# Nanobody variants against a Trichocoleus DUF6841 domain-containing protein

Target, the DUF6841 domain-containing protein from Trichocoleus: MIDDSNNILNTFNQYAKTFESLNPLSVLSFYHYPAILISPDKVVTVKNWIEGFVVFTAVMAELKFRGYAYSEAESLSVDQLSDRLATVKGIVIRFKENRQKLERFGLAYTMRRENDGWKIVVGALYELETSA

Starting nanobody, numbered sequentially along the chain: EVQLVESGGGLVKPGGSLRLSCAASGFTFSSLDMAWFRQAPGKEREFVSAIFKDGEIYYARSVKGRFTISRDNAKNSLYLQMNSLRAEDTAVYYCAAKAGSDEDTPLPPGIYWGQGTLVTVSS

In silico complex, binder last:
Amino acid sequence: MIDDSNNILNTFNQYAKTFESLNPLSVLSFYHYPAILISPDKVVTVKNWIEGFVVFTAVMAELKFRGYAYSEAESLSVDQLSDRLATVKGIVIRFKENRQKLERFGLAYTMRRENDGWKIVVGALYELETSA
Amino acid sequence: EVQLVESGGGLVKPGGSLRLSCAASGFTFSSLDMAWFRQAPGKEREFVSAIFKDGEIYYARSVKGRFTISRDNAKNSLYLQMNSLRAEDTAVYYCAAKAGSDEDTPLPPGIYWGQGTLVTVSS
Repeated sequence: MIDDSNNILNTFNQYAKTFESLNPLSVLSFYHYPAILISPDKVVTVKNWIEGFVVFTAVMAELKFRGYAYSEAESLSVDQLSDRLATVKGIVIRFKENRQKLERFGLAYTMRRENDGWKIVVGALYELETSA
Repeated sequence: EVQLVESGGGLVKPGGSLRLSCAASGFTFSSLDMAWFRQAPGKEREFVSAIFKDGEIYYARSVKGRFTISRDNAKNSLYLQMNSLRAEDTAVYYCAAKAGSDEDTPLPPGIYWGQGTLVTVSS
């Protein structure tokens, strides 16, 4: 297996940075189609890039309403399973422009290597247990 | 190098019709998924209609039954026939193109856009 962990991590970080712009069009090329988006509330299938646009328009509109400005990763790790499959796991905090914390959550993404790079196939977000 | 140039926009009364065109160059047009998006002043860009390279067609719920998307691969052109126009259809309309993921060489990620054509629906 050719170790591509740095490229996988760099690709995910580029996606995360691009997401901060809250432009649903800018994130579409990071995904494989079909893709699956998982949250605590629901599971959404995304058949193609037009469906992706619709989904991310709604997601980003809600974040904009809540005052979202940027994210920071507390932790981020890559587990490459094969030449063409990897997982990215981490803990992320979303912030407002004034650095007020909006939410803290876990993520578990499945990425697949395609001809033009690593693409997200499953994007899963999950609630974290409180330590206290 | 992909270039997309829209035309056909203008001022029209409610209930009227317009036909938009988008000329594509610098790519194999038949390999592109093509779409129309629009952006009203002060609002975010929204999906209107798409026609995929395999012929599959999508419409936004707000335009289905009034708008018809088509393509002519021999002329490297995308079209949008807009009938029964309403004031809420007023926007800059953008042609968009996405290459298939099956290309052998890496391309920059993203969607290619035209400059837009203004459609105004007003009494």

All structures and binding effects described here are computed rather than measured.

## Variant 1

Problem: What does K98→Y in the binder's CDR3 do to the starting design?

Solution: It is expected to enhance affinity, and this variant becomes the current lead. Both side chains rest against target W49, but an aromatic ring probably suits tryptophan better than a flexible, charged lysine does.

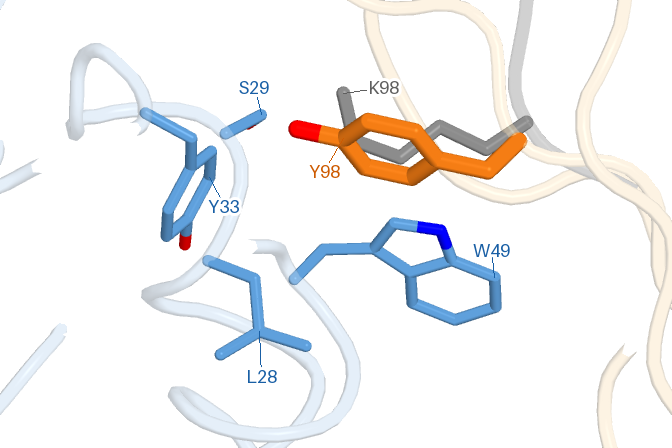
K98→Y near target L28, S29, Y33 and W49, with the old side chain gray, the new one orange and target residues blue. In every panel, a dashed line is a polar contact in that particular model; the discussion ignores those that don't recur across predictions.

## Variant 2

Problem: How does G110→P in CDR3 compare with the current lead?

Solution: It is far inferior by the score. Proline presses against target S29, which glycine only grazes, but binder Y58 loses its hydrogen bond to target E51, and binder P109 leaves target D116. A stiffer backbone may shift the wider interface.

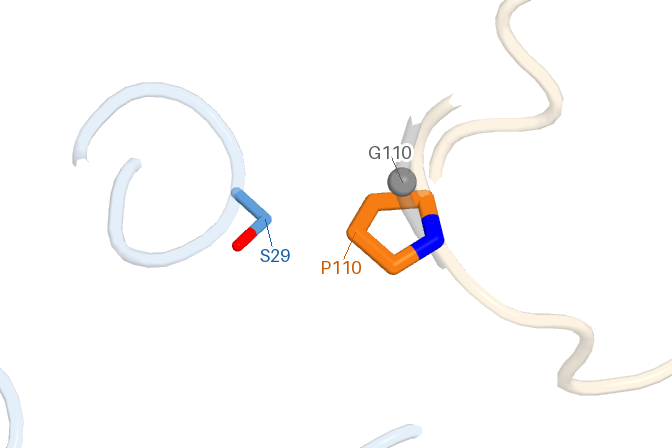
G110→P beside target S29.

## Variant 3

Problem: What follows from D102→S in CDR3?

Solution: Predicted affinity is about the same, and the current lead stays. Aspartate just brushes target N115, as serine does target E114, suggesting that neither contributes much here.

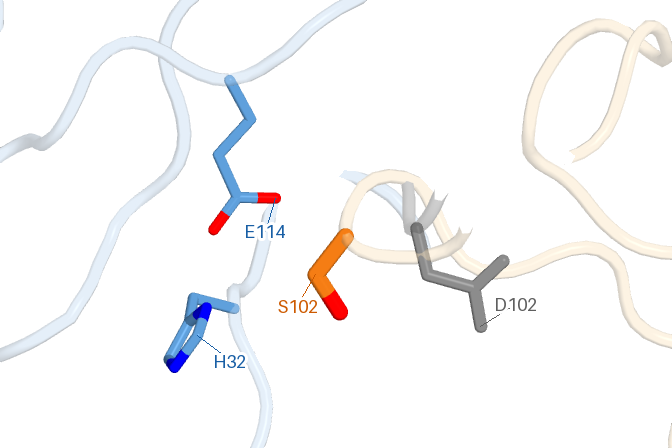
D102→S near target H32 and E114.

## Variant 4

Problem: How do the CDR3 replacements Y98→N, S101→T and P109→Q fare together?

Solution: They are expected to reduce affinity greatly, and no reliable complex is predicted. In the current lead, Y98 meets target W49, S101 hydrogen-bonds to target E114 and touches target K119, and P109 rests on target D116. Disturbing any of these could be responsible.

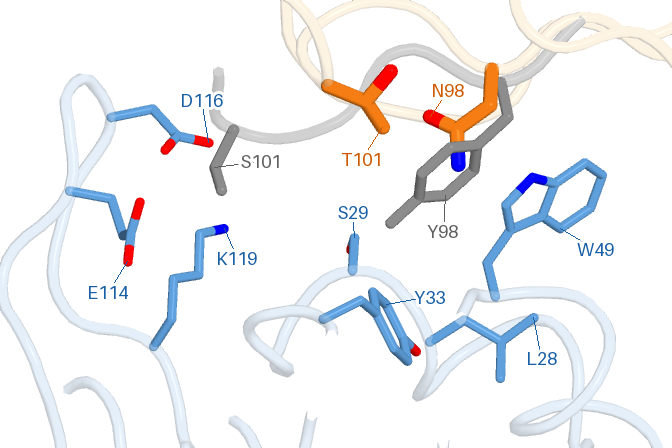
Y98→N and S101→T, laid onto the current lead's pose, near target Y33, W49, E114 and K119.

## Variant 5

Problem: What is the effect of I111→T in CDR3?

Solution: The variant is inferior by the score. Isoleucine lies against target L25 and W49, whereas threonine hardly reaches the tryptophan. The smaller, more polar side chain probably covers this hydrophobic patch less well.

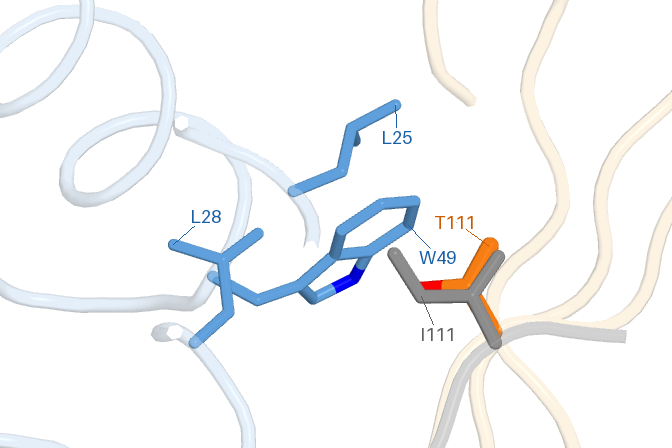
I111→T near target L25, L28 and W49.

## Variant 6

Problem: What happens with D33→N in CDR1?

Solution: This replacement is expected to reduce affinity sharply. Aspartate touches and hydrogen-bonds to target W49; with asparagine, the binder cannot be placed confidently. The two are similar in size, so the carboxylate's charge or strength as a hydrogen-bond acceptor may matter.

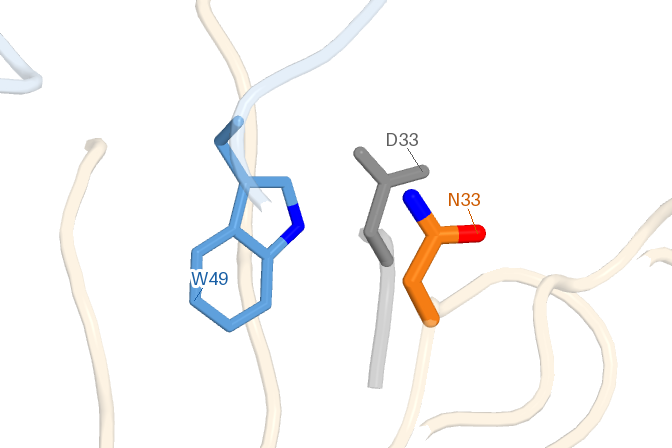
D33→N beside target W49.

## Variant 7

Problem: CDR2 receives F52→Y, E56→R and Y58→F. How does the variant rank?

Solution: It is far inferior by the score, with no dependable binding geometry. In the current lead, F52 contacts target N48, W49 and I50, E56 forms a salt bridge with target K47, and Y58 hydrogen-bonds to target N48 and E51. The replacements add a hydroxyl, reverse a charge and remove another hydroxyl, and their effects cannot be separated.

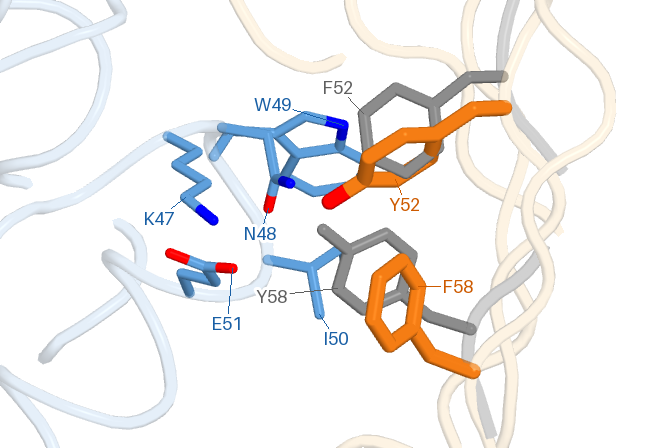
F52→Y and Y58→F near target K47, N48, W49, I50 and E51.

## Variant 8

Problem: How does S101→D in CDR3 affect predicted binding?

Solution: It is about level by the score and is not kept. Serine hydrogen-bonds to target E114. Aspartate instead bonds to the backbone of target N115 and D116, but brings its charge near the acidic target E114 and D116. Repulsion may cancel the benefit of the new bonds.

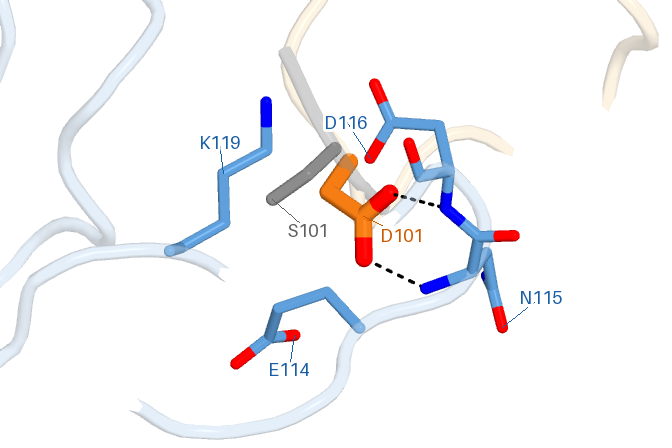
S101→D near target E114, N115, D116 and K119.

## Variant 9

Problem: What results from D33→E, Y58→H and D102→T, one in each CDR?

Solution: The combination is expected to reduce affinity greatly, and the binder's placement becomes uncertain. It alters two hydrogen-bonding sites: D33 with target W49, and Y58 with target N48 and E51. These seem likelier causes than the peripheral binder D102, although none is isolated.

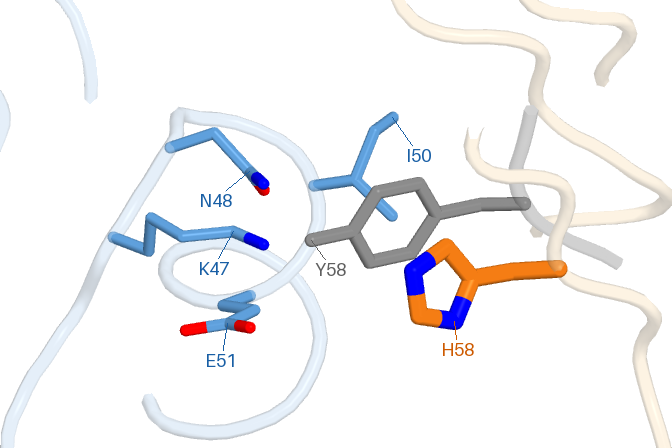
Y58→H near target K47, N48, I50 and E51.

## Variant 10

Problem: What do P109→E, G110→E and I111→L do in CDR3?

Solution: By the score, the variant is far inferior, and it yields no trustworthy complex. Glutamate replacing P109 could repel target D116, glutamate replacing G110 adds bulk beside target S29, and leucine may fit target L25 and W49 differently. Any of these might contribute.

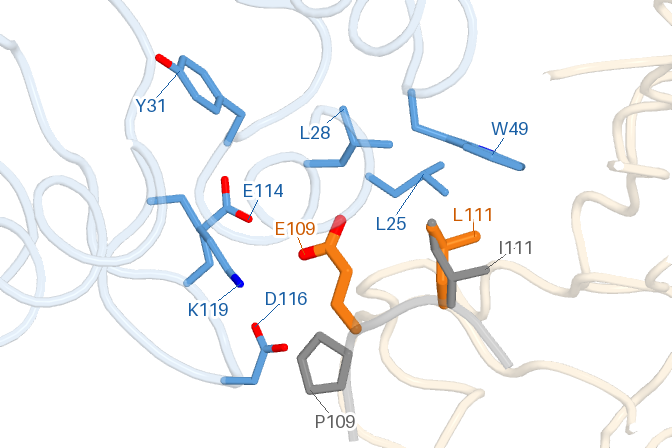
P109→E and I111→L near target L25, W49, E114 and D116.

## Variant 11

Problem: How does F52→N in CDR2 fare?

Solution: It is expected to reduce affinity substantially. Phenylalanine spans target N48, W49 and I50, while no convincing arrangement emerges with asparagine. A small polar amide probably cannot substitute for the ring's broad nonpolar face.

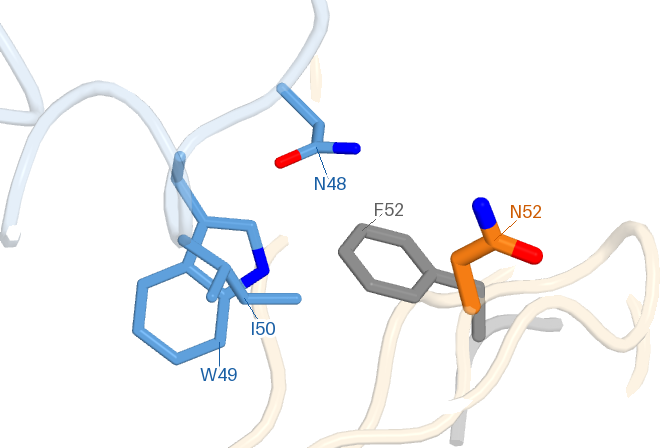
F52→N near target N48, W49 and I50.

## Variant 12

Problem: CDR3 takes Y98→A, D102→G and I111→V. What is the outcome?

Solution: The variant is far inferior by the score and has no reliably modelled interface. Binder Y98 and I111 both contact target W49, so shortening them together may leave it poorly covered. Glycine could also loosen the loop, and the individual contributions are unknown.

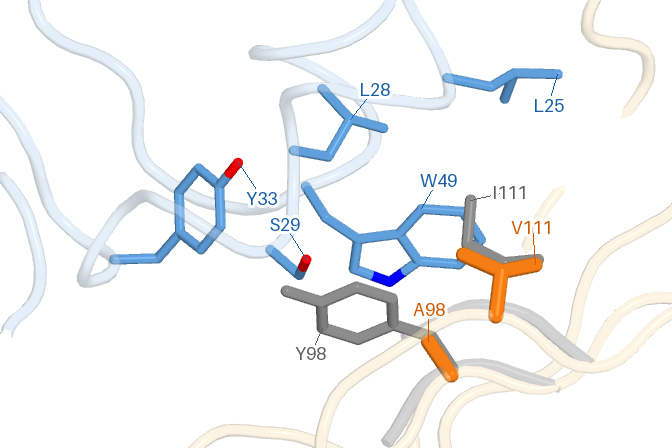
Y98→A and I111→V, laid onto the current lead's pose, near target L25, Y33 and W49.

## Variant 13

Problem: What does A35→L in CDR1 do?

Solution: Leucine is expected to reduce affinity greatly, leaving the binding mode unresolved. Alanine's methyl group already touches target W49, so there is probably no room for a larger side chain.

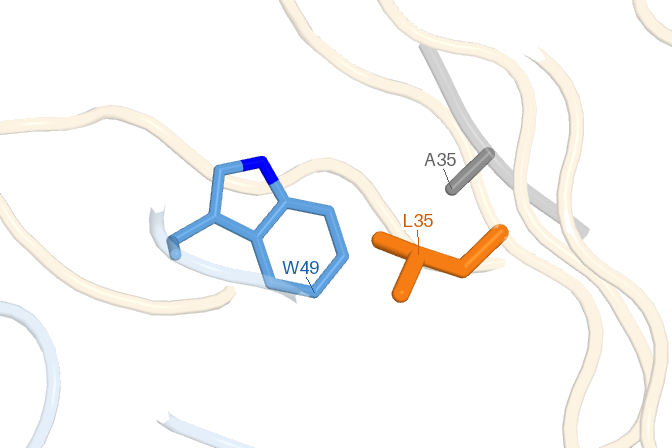
A35→L beside target W49.

## Variant 14

Problem: How does Y58→E in CDR2 compare with the current lead?

Solution: It is superior by the score, and the current lead now carries it along with K98→Y. Glutamate keeps a hydrogen bond to target N48, but loses tyrosine's bond to target E51 and its packing against target I50 and E51. It also sits near the latter's negative charge. These contacts do not explain the gain.

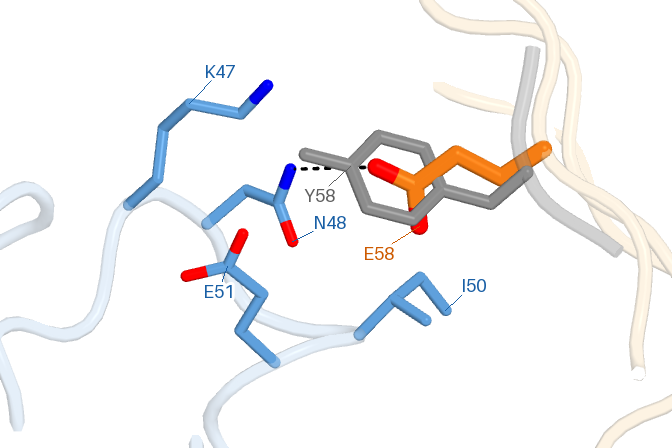
Y58→E near target K47, N48, I50 and E51.

## Variant 15

Problem: What follows from F29→V in CDR1, E58→Y in CDR2 and G100→S in CDR3?

Solution: Together they are expected to enhance affinity, and all three enter the current lead. Restored Y58 hydrogen-bonds to target N48 and E51 and lies against target N48 and I50. Binder position 29 has no persistent target contact before or after, and S100 has none where glycine grazed target D116.

Elsewhere, binder Y98 gains contact with target Y33, and binder S101 forms a backbone-to-backbone hydrogen bond with target N115. Less favorably, S101 stops packing against target E114, and binder D102 approaches that like charge. Since the return to tyrosine undoes a favorable replacement, the other two may help indirectly through loop shape, but neither is tested alone.

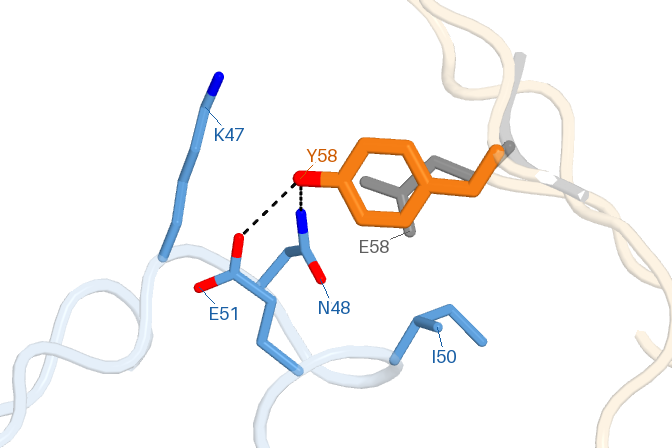
E58→Y near target K47, N48, I50 and E51.

## Variant 16

Problem: What is the effect of Y98→P in CDR3?

Solution: The variant is far inferior by the score, and its position on the target is uncertain. Proline removes the aromatic ring that meets target Y33 and W49, and it may also distort the base of the loop.

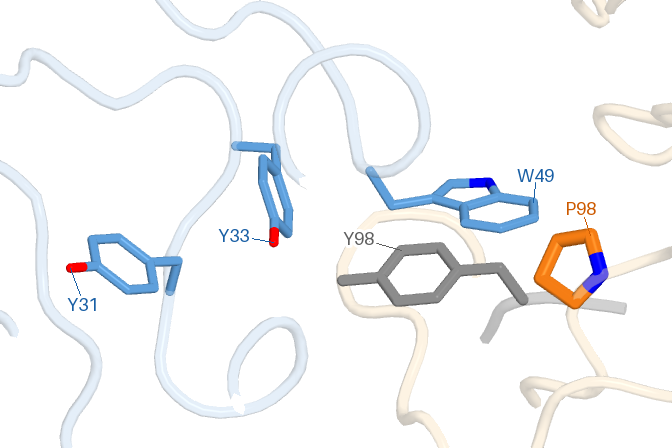
Y98→P near target Y31, Y33 and W49.

## Variant 17

Problem: How does I111→T in CDR3 fare when the binder also carries V29 and S100?

Solution: Here it is expected to reduce affinity greatly. Threonine only skims target W49, where isoleucine sits firmly. Binder Y58 also stops packing against target N48, and binder S101 and E103 lose backbone hydrogen bonds to target N115. These wider losses may explain why the penalty exceeds that in variant 5.

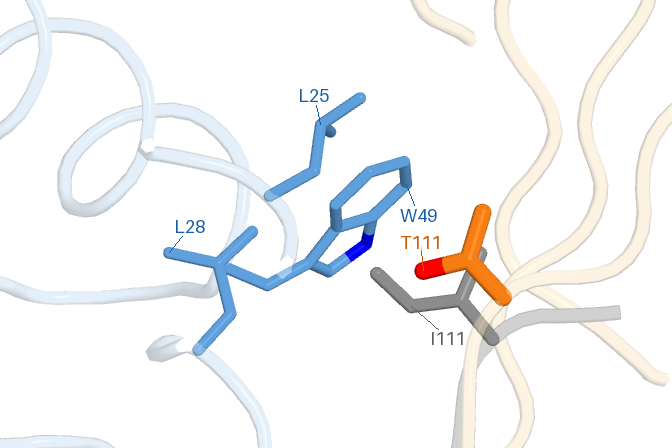
I111→T near target L25, L28 and W49.

## Variant 18

Problem: What happens with Y98→M in CDR3?

Solution: Methionine is far inferior by the score. It keeps contact with target W49 but not target Y33. Binder Y58 also loses its packing against target N48 and I50, and binder S101 its backbone-to-backbone bond with target N115. Hydrophobicity alone seems insufficient here, and tyrosine's flat ring may help seat the whole binder.

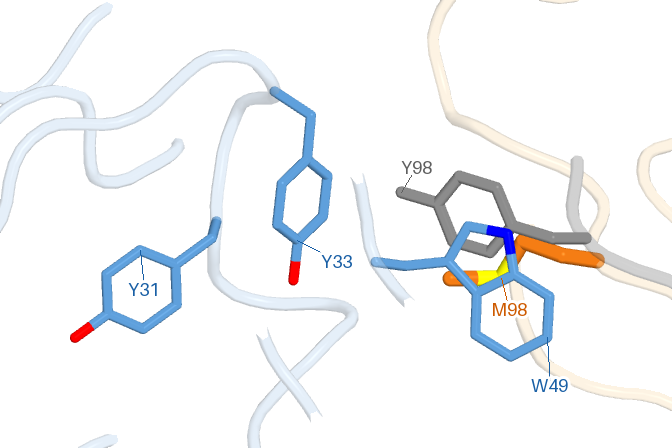
Y98→M near target Y31, Y33 and W49.

## What this target wants from a binder

The best design is variant 15, which differs from the start by F29→V, K98→Y and G100→S. It is far superior to the start by the score, and its interface is predicted with confidence.

Final sequence: EVQLVESGGGLVKPGGSLRLSCAASGFTVSSLDMAWFRQAPGKEREFVSAIFKDGEIYYARSVKGRFTISRDNAKNSLYLQMNSLRAEDTAVYYCAAYASSDEDTPLPPGIYWGQGTLVTVSS

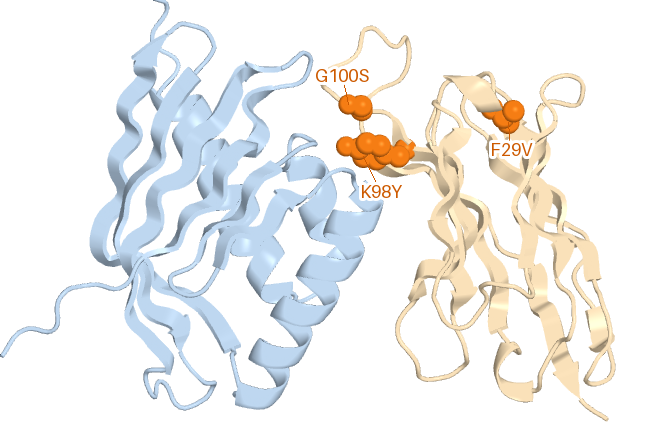
The whole final complex, with the target pale blue, the binder pale orange and side chains that differ from the start as orange spheres.

The predictions favor a binder that surrounds target W49 with a hydrogen-bonding aspartate at 33, a small alanine at 35, an aromatic tyrosine at 98 and a hydrophobic isoleucine at 111. Nearby, binder F52 supplies a nonpolar ring for target N48 and I50. Framework F37, F47 and W113 together cover target L25, I50 and F53, although none is varied here.

Around this core, binder E44 and E56 form salt bridges with target K64 and K47, respectively, though neither is tested alone. Binder position 58 accepts tyrosine or glutamate, both of which hydrogen-bond to target N48. Binder positions 101 and 102 each tolerate the one polar replacement tried singly.

The predictions disfavor leucine at binder position 35, asparagine at 33 or 52, threonine at 111, proline at 110, and lysine, methionine or proline at 98. They favor preserving the close fit around target W49 and judging each new contact by what happens across the rest of the interface.